# Side-chain swaps in a minibinder against 30S ribosomal protein S23

The starting design is a 73-residue minibinder with four helices, set against a largely helical face of its target, 30S ribosomal protein S23.

Target sequence: MVYQFLFEKLNVWIDPKELVKLTYLVTKEFPIEEKYGLTNQLRRASISVASNLAEGTSRNTNKDKAHFTTLSFSSLMEVLNQIIIAKELGFLNENNYQKTRTQIENISNKLNALRKVQLNK

Starting binder sequence: MLDFDERLFETARKIFAVMQEAVEQGEPPLTPRDLFEQFDSDDEIVKRAIALALLFEDDGFDALEEFIDEVQQ

Backbone model:
């Protein structure tokens, strides 16, 4: 209960779920040629934001938790890089690019705040 | 041969079913630590499947299925 309750109640979890949903939605419209390229890379990176956070919650020390928060941030930057490329290639329209970028910025701020808390304890 | 997303979704369903079974047996809900210890957490697909199941835990299995169906259409 306690671990699941903490995991479920943090806004950090709600935003990664929304990013995963958005990533799968917008990549449905990518060319089929990208199925094993940008589509796959974006989808896997977006889920990795959440999987790194989940692994961090299973760790005992704040140092280990902060390490996985840093790995989650790295996955998020991969998503950012890939949506920039997708927009430049014409696979991702401006509206969907901005929606996704806004989610990435929100998650980035929350991961930074979480990491500060983890390291100050 | 299933592609990455098909394997991911199949694995996430199995993990979610294990989470539901614990609750149905009256046991405490499984934590992320329990899941990473119980499943092959060295597998890239398994790690992501654990996360996907956890993301939908509050919404329920029907919400996970709706997401998967939406993606696969």
């Amino acid at each position: 209960m306690v671990y699941q309750f903490l995991f479920e109640k943090l806004n950090v979890w709600i935003d990664p779920k929304e990013l995963v949903k958005l990533t799968y939605l917008v990549t449905k419209e990518f060319p089929i040629e990208e199925k094993y390229g940008l589509t796959n890379q974006l989808r896997r990176a977006s889920i990795s934001v959440a999987s790194n956070l989940a692994e961090g919650t299973s760790r005992n020390t704040n140092k280990d938790k902060a390490h996985f928060t840093t790995l989650s941030f790295s996955s998020l930057m991969e998503v950012l890089n890939q949506i920039i490329i997708a927009k430049e290639l014409g696979f991702l329209n401006e509206n969907n690019y901005q929606k996704t970028r806004t989610q990435i910025e929100n998650i980035s701020n929350k991961l930074n705040a979480l990491r500060k808390v983890q390291l100050n304890k | 041969m299933l592609d990455f997303d098909e394997r991911l979704f199949e694995t996430a369903r199995k993990i979610f079913a294990v989470m539901q079974e614990a609750v149905e047996q009256g046991e405490p809900p499984l934590t992320p630590r329990d899941l990473f210890e119980q499943f092959d957490s060295d597998d890239e697909i398994v790690k992501r499947a654990i996360a996907l199941a956890l993301l939908f835990e509050d919404d329920g299995f029907d919400a996970l299925e709706e997401f998967i169906d939406e993606v696969q259409q």

Binder helix 3 runs through the middle of the site, with A51 against target A50 and S51, and L55 against target W13, K17 and A50. On one side, binder helices 1 and 4 surround target Y24 with D5, F9, F67 and V71. On the other, helix 2 rests F36 on target A54 and E55. Salt bridges link binder D3, D5, K47 and D59 to target K35, R43, E55 and K17, respectively.

All structures and outcomes here are computed predictions, and none has been measured. Each mutant is built on the parent, meaning the best design so far, and compared with it.

## F67W

In silico, F67W improves affinity over the parent. The phenylalanine in binder helix 4 lies against target K21 and Y24, and tryptophan keeps both while also reaching target V20. Its larger ring probably covers more of this nonpolar surface, which includes the hydrocarbon stem of the lysine. F67W is carried forward.

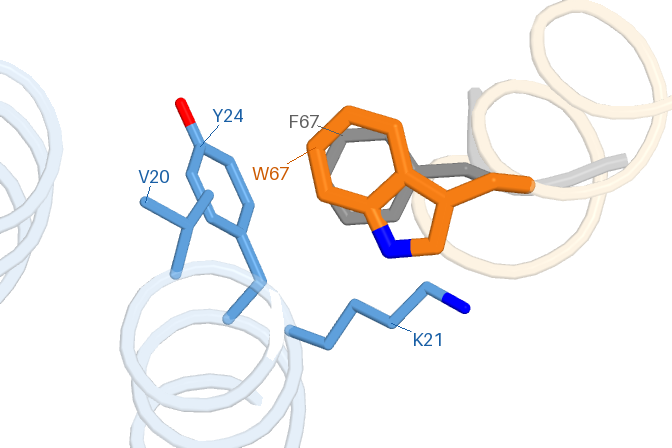
F67W beside target V20, K21 and Y24, with the old side chain in gray, the new one in orange and target residues in blue. Only one of the repeated predictions is pictured each time, with dashes for its possible hydrogen bonds; the text goes by what most predictions agree on, which may be fewer bonds.

## D3E + P32H + K47N + W67N

Together, these swaps push predicted binding downward. Binder position 67 leaves target V20, K21 and Y24 for target K9 and L10, and position 47 loses its salt bridge to target E55. Binder H32 meets target K116, while E3 has no lasting partner. The whole binder sits differently, perhaps because an aromatic anchor and a charge pair disappear at once. The parent stays.

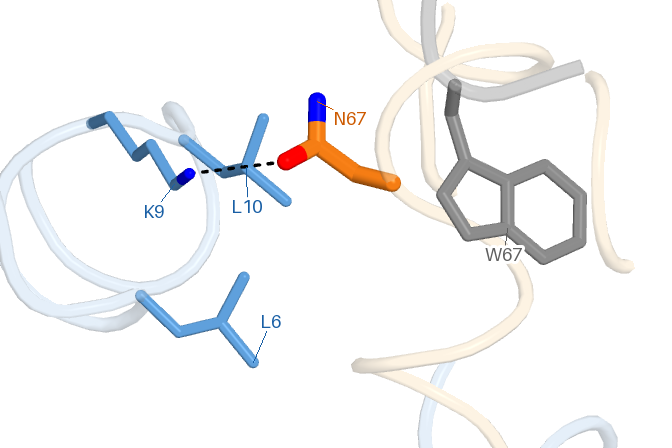
W67N near target L6, K9 and L10, with the old binder superimposed on the new pose.

## D3W

The modelled interface with D3W is far worse than the parent's. This loop aspartate only grazes target K35 and Y36 in the parent, yet the mutant cannot be placed reliably. A small acid may suit the nearby lysine better than a bulky ring does, but such light contacts do not explain the size of the loss.

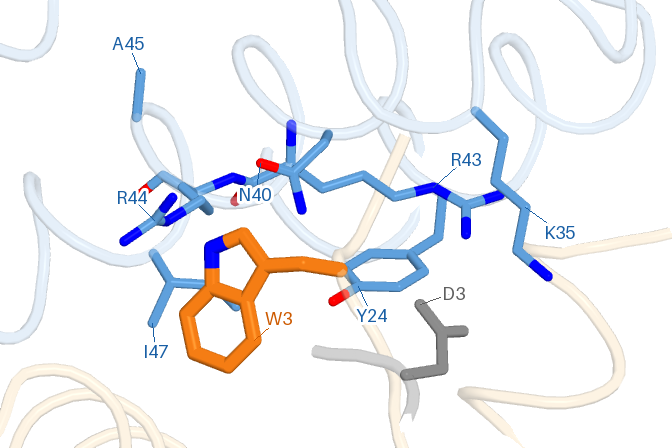
D3W overlaid on the parent's pose, near target K35, N40, R43 and R44.

## D5M + K47H + L52H + F56L

If these swaps are introduced, binding is expected to weaken sharply. In the parent, binder D5 hydrogen-bonds to target Y24 and pairs with target R43, while K47 pairs with target E55. Binder L52 brushes target V20, and F56 leans on target K17 and K21. No dependable binding mode emerges for the mutant. Removing the charge pairs is a plausible cause, though no swap is tested separately.

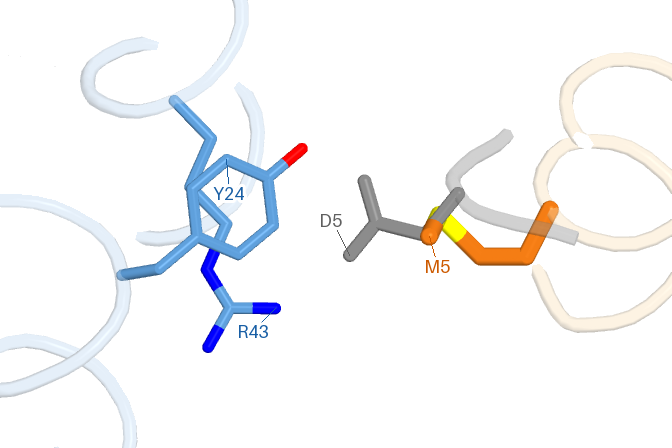
D5M overlaid on the parent's pose, with target Y24 and R43.

## F4Y

After F4Y, the binder is predicted to bind tighter. Both rings lie against target R44 from binder helix 1, so the contacts alone do not explain the gain. Tyrosine keeps an aromatic face for the arginine and adds a hydroxyl that may suit the polar surroundings. F4Y joins F67W in the parent.

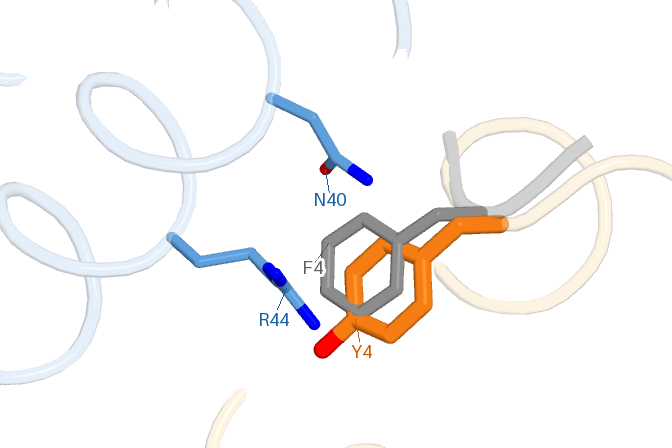
F4Y beside target N40 and R44.

## A49G

The computed affinity of A49G is on par with the parent's. Neither residue at this helix 3 position keeps contact with the target. Glycine tends to destabilize helices, but no clear cost shows here. The parent keeps alanine.

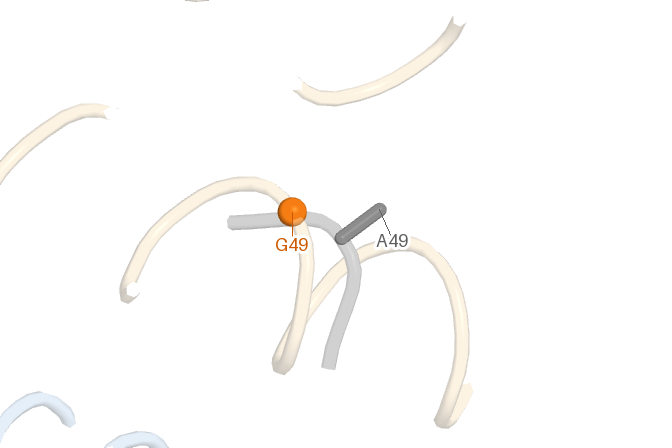
A49G, with no target residue near enough to draw.

## R33K

R33K leaves predicted binding essentially where it is. The arginine in binder helix 2 hydrogen-bonds to target N60 and the backbone of target S58. Lysine still rests against that serine but makes neither bond, which suggests that those bonds add little. The swap is not adopted from this mutant.

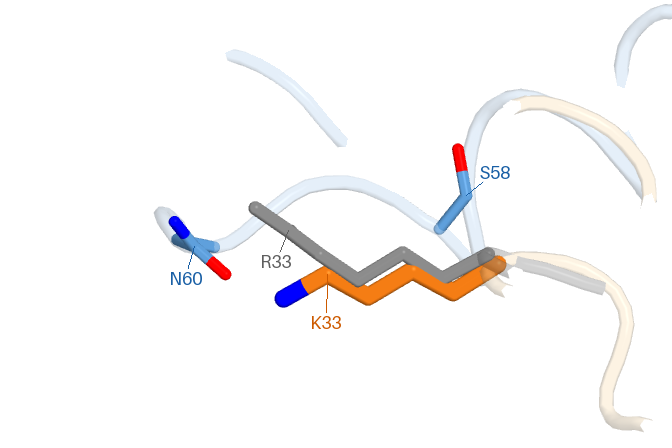
R33K beside target S58 and N60.

## S41R

The interface with S41R is predicted to be worse than the parent's. Neither side chain in this binder loop holds on to the target, and the changes appear elsewhere. Binder L55 loses target A50 and W67 loses target Y24. Binder E70 and V71 pick up target K21, and the backbone hydrogen bond to target K28 passes from E70 to V71. The cost may lie in that rearrangement, whose cause is unclear. The parent is unchanged.

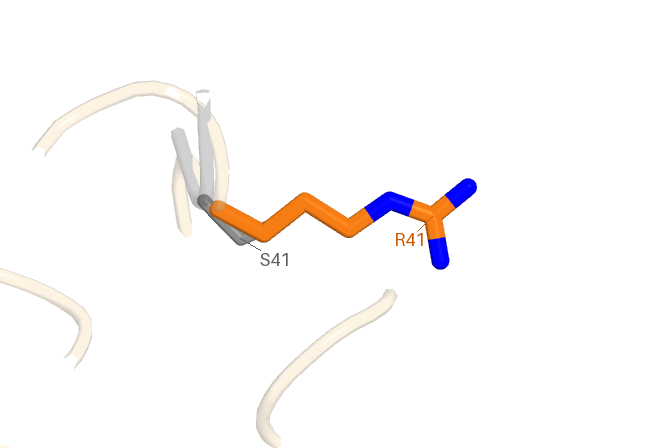
S41R, with no target residue within drawing range.

## L55E

With L55E in the binder, binding is expected to weaken greatly. The leucine in helix 3 nestles against target W13, K17 and A50, whereas the mutant has no convincing docked position. Burying a carboxylate in this mostly nonpolar spot probably costs more than the neighbouring lysine can repay.

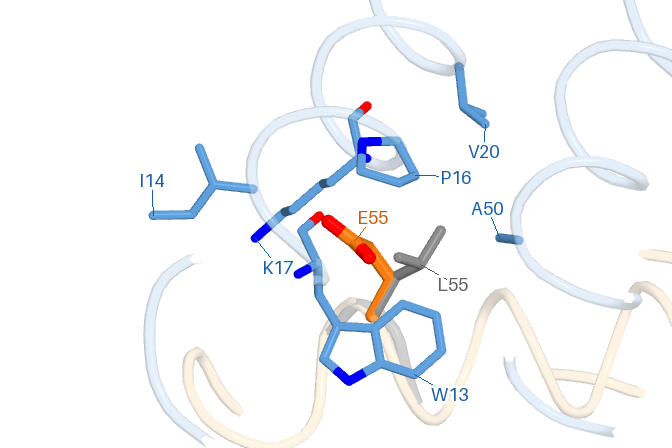
L55E overlaid on the parent's pose, among target W13, P16, K17 and A50.

## P32A + R33K + S41R + R48D

After these swaps, the modelled binder holds the target more tightly. Binder R48 in helix 3 hydrogen-bonds to target S48 and the backbone of target R44, but also brings its positive charge close to that arginine. Aspartate removes the repulsion, stays against target I47 and hydrogen-bonds to target S51.

Binder A32, like the proline, only skims target A54, T57 and S58. Binder K33 rests on target S58, R41 comes near the like charge of target R59, and L55 loses target W13. Since R33K alone is neutral and S41R alone is harmful, charge relief at position 48 is an attractive explanation, but it cannot be separated from P32A or a joint effect. All four swaps are carried forward.

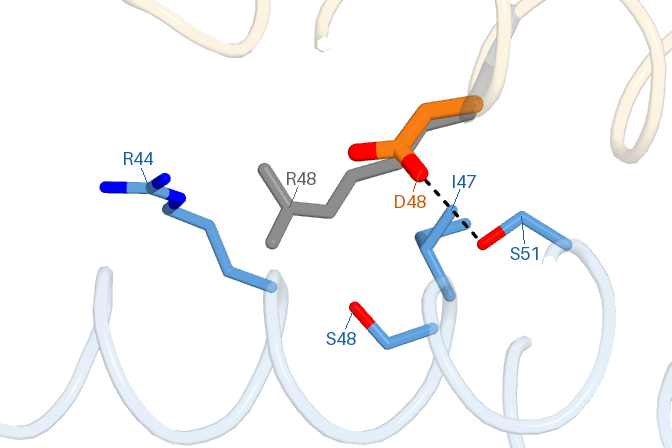
R48D among target R44, I47, S48 and S51.

## F36W + K47Y + F56L + V71M

In silico, this mutant's affinity falls far below the parent's. Every swap alters an existing contact: binder F36 with target A54 and E55, K47 with target E55, F56 with target K17, and V71 with target Y24. The resulting placement is too uncertain to interpret. Losing a salt bridge while reshaping several packed side chains may be more than the interface can absorb.

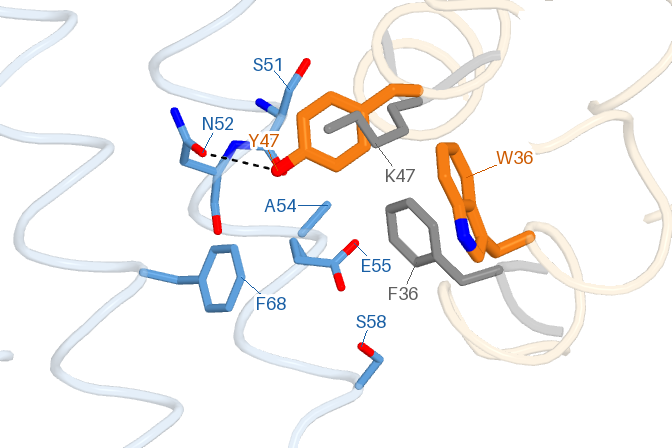
K47Y and F36W near target S51, A54, E55 and S58.

## A32G + E44K + L54K + E70R

This set drives predicted binding steeply downward. In the parent, binder E44 forms a salt bridge with target R44, and the backbone of E70 hydrogen-bonds to target K28. Binder A32 and L54 make only glancing contacts. The mutant finds no trustworthy pose, possibly because it brings much more positive charge to a face rich in lysine and arginine. Glycine could also loosen helix 2.

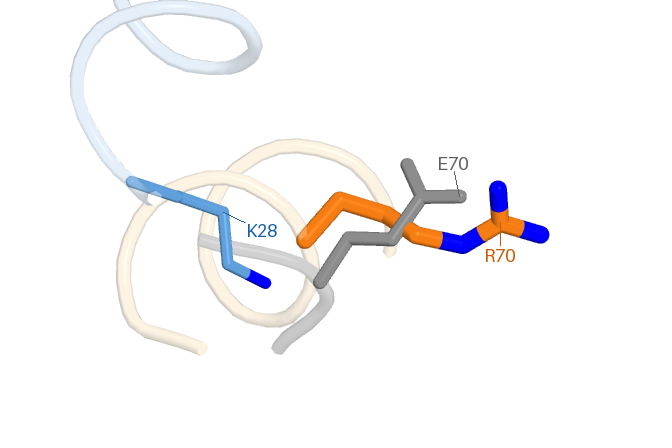
E70R overlaid on the parent's pose, beside target K28.

## L55W

The computed interface for L55W is much poorer than the parent's. Leucine now sits against target P16, K17 and A50. Tryptophan keeps the first two but trades A50 for target N11 and L53. Meanwhile binder W67 loses target Y24, and E70 and V71 move onto target K21. The ring seems too large to fit without shifting the binder. Taken with L55E, this points to a need for a medium-sized nonpolar residue.

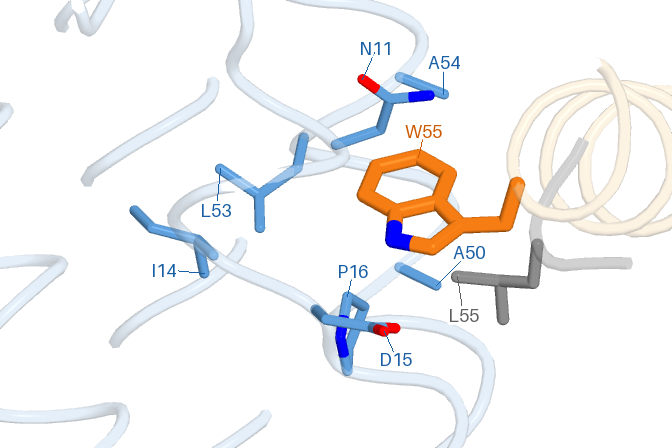
L55W among target N11, P16, A50 and L53.

## Y4E + F56Y + D58H + W67Y

If the binder takes these swaps, predicted binding drops a long way. Binder position 4 keeps only a faint touch on target R44, position 56 leaves target K17, position 58 loses its salt bridge to target K9, and position 67 gives up target K21. Binder D5 also lets go of target Y24 and R43. New contacts from D48 to target R44 and from L55 to target W13 apparently fail to compensate, and no single swap can be blamed.

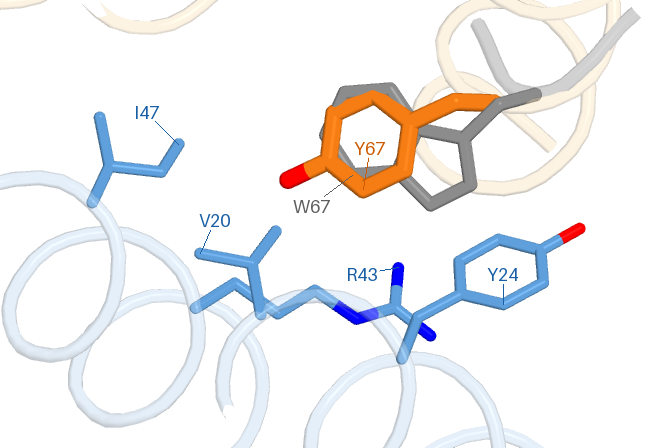
W67Y near target V20, Y24, R43 and I47, with the old binder superimposed on the new pose.

## Y4A

After Y4A, the binder is expected to bind far more loosely. Alanine cannot reach target R44 as tyrosine does, and neighbouring binder D3 loses its salt bridge to target K35. The ring probably both covers the arginine and steadies the start of the binder chain.

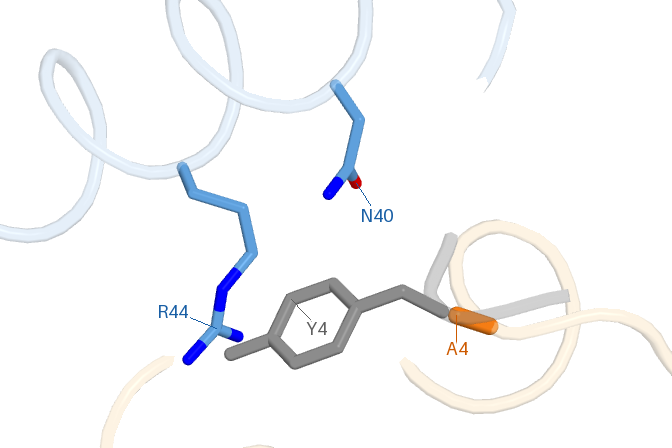
Y4A beside target N40 and R44.

## E57Q

The modelled affinity of E57Q roughly matches the parent's. The glutamate in binder helix 3 hardly reaches target K9, and glutamine has no persistent contact, so this charge appears dispensable. Binder F36 gains target S58 and L54 gains target F7, without clear benefit. The parent keeps glutamate.

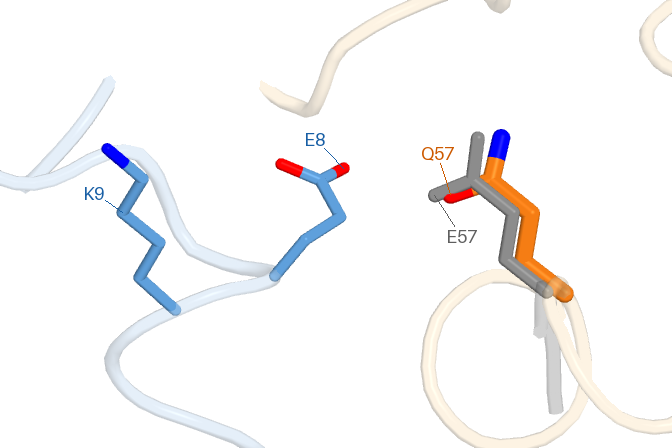
E57Q near target E8 and K9.

## A32L

A32L sends predicted binding sharply down. Alanine in binder helix 2 sits lightly by target A54, T57 and S58. Leucine presses on that serine, while binder K33 loses it and F36 comes away from target A54 and E55. The larger side chain probably props the helix off the surface, so the parent keeps alanine.

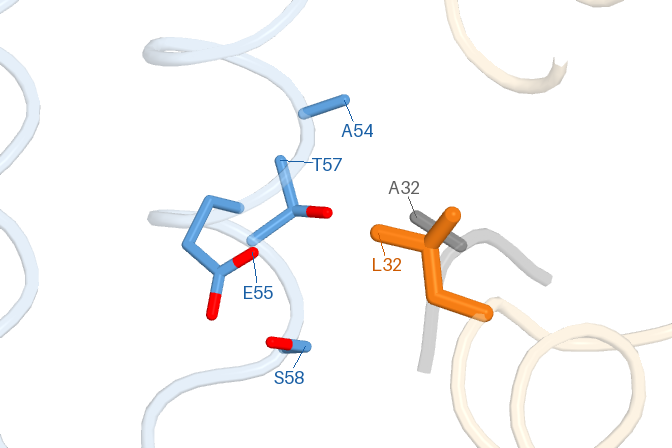
A32L among target A54, E55, T57 and S58.

## The best design

The best design carries F4Y + P32A + R33K + S41R + R48D + F67W. It is predicted to bind far better than the starting design, and its interface is modelled with confidence.

Final binder sequence: MLDYDERLFETARKIFAVMQEAVEQGEPPLTAKDLFEQFDRDDEIVKDAIALALLFEDDGFDALEEWIDEVQQ

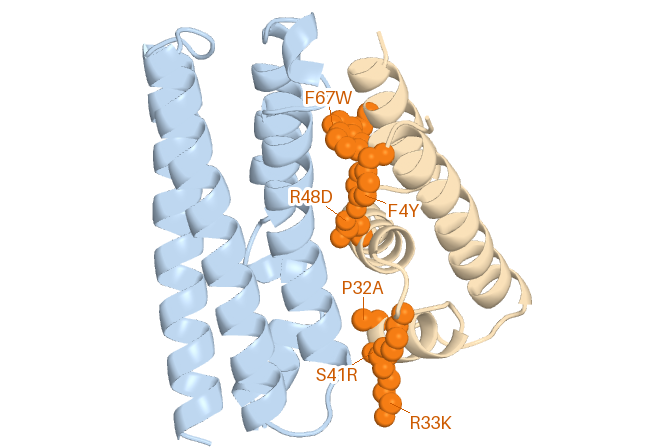
The whole final complex, with the target in pale blue, the binder in pale orange and side chains that differ from the start as orange spheres.

## What this target wants from a binder

The predictions favor aromatic residues at binder positions 4 and 67: tyrosine against target R44, and tryptophan across target V20, K21 and Y24. Position 55 does best with leucine against target P16, K17 and A50. A small residue at position 32 appears to let binder F36 settle on target A54 and E55.

Around this packing, the favored design meets a mostly basic surface with acids. Binder D3, D5, E44, D58 and D59 pair with target K35, R43, R44, K9 and K17, respectively, while binder K47 pairs with target E55 and D48 hydrogen-bonds to target S51. Support for these residues comes mainly from contacts and combined swaps, so their individual worth is less certain. Binder positions 33, 49 and 57 tolerate the modest swaps tried.

The predictions argue against tryptophan at binder position 3, losing the ring at 4, leucine's bulk at 32, and either a negative charge or a large ring at 55. More tentatively, they disfavor breaking salt bridges or adding positive charge opposite the target's lysines and arginines.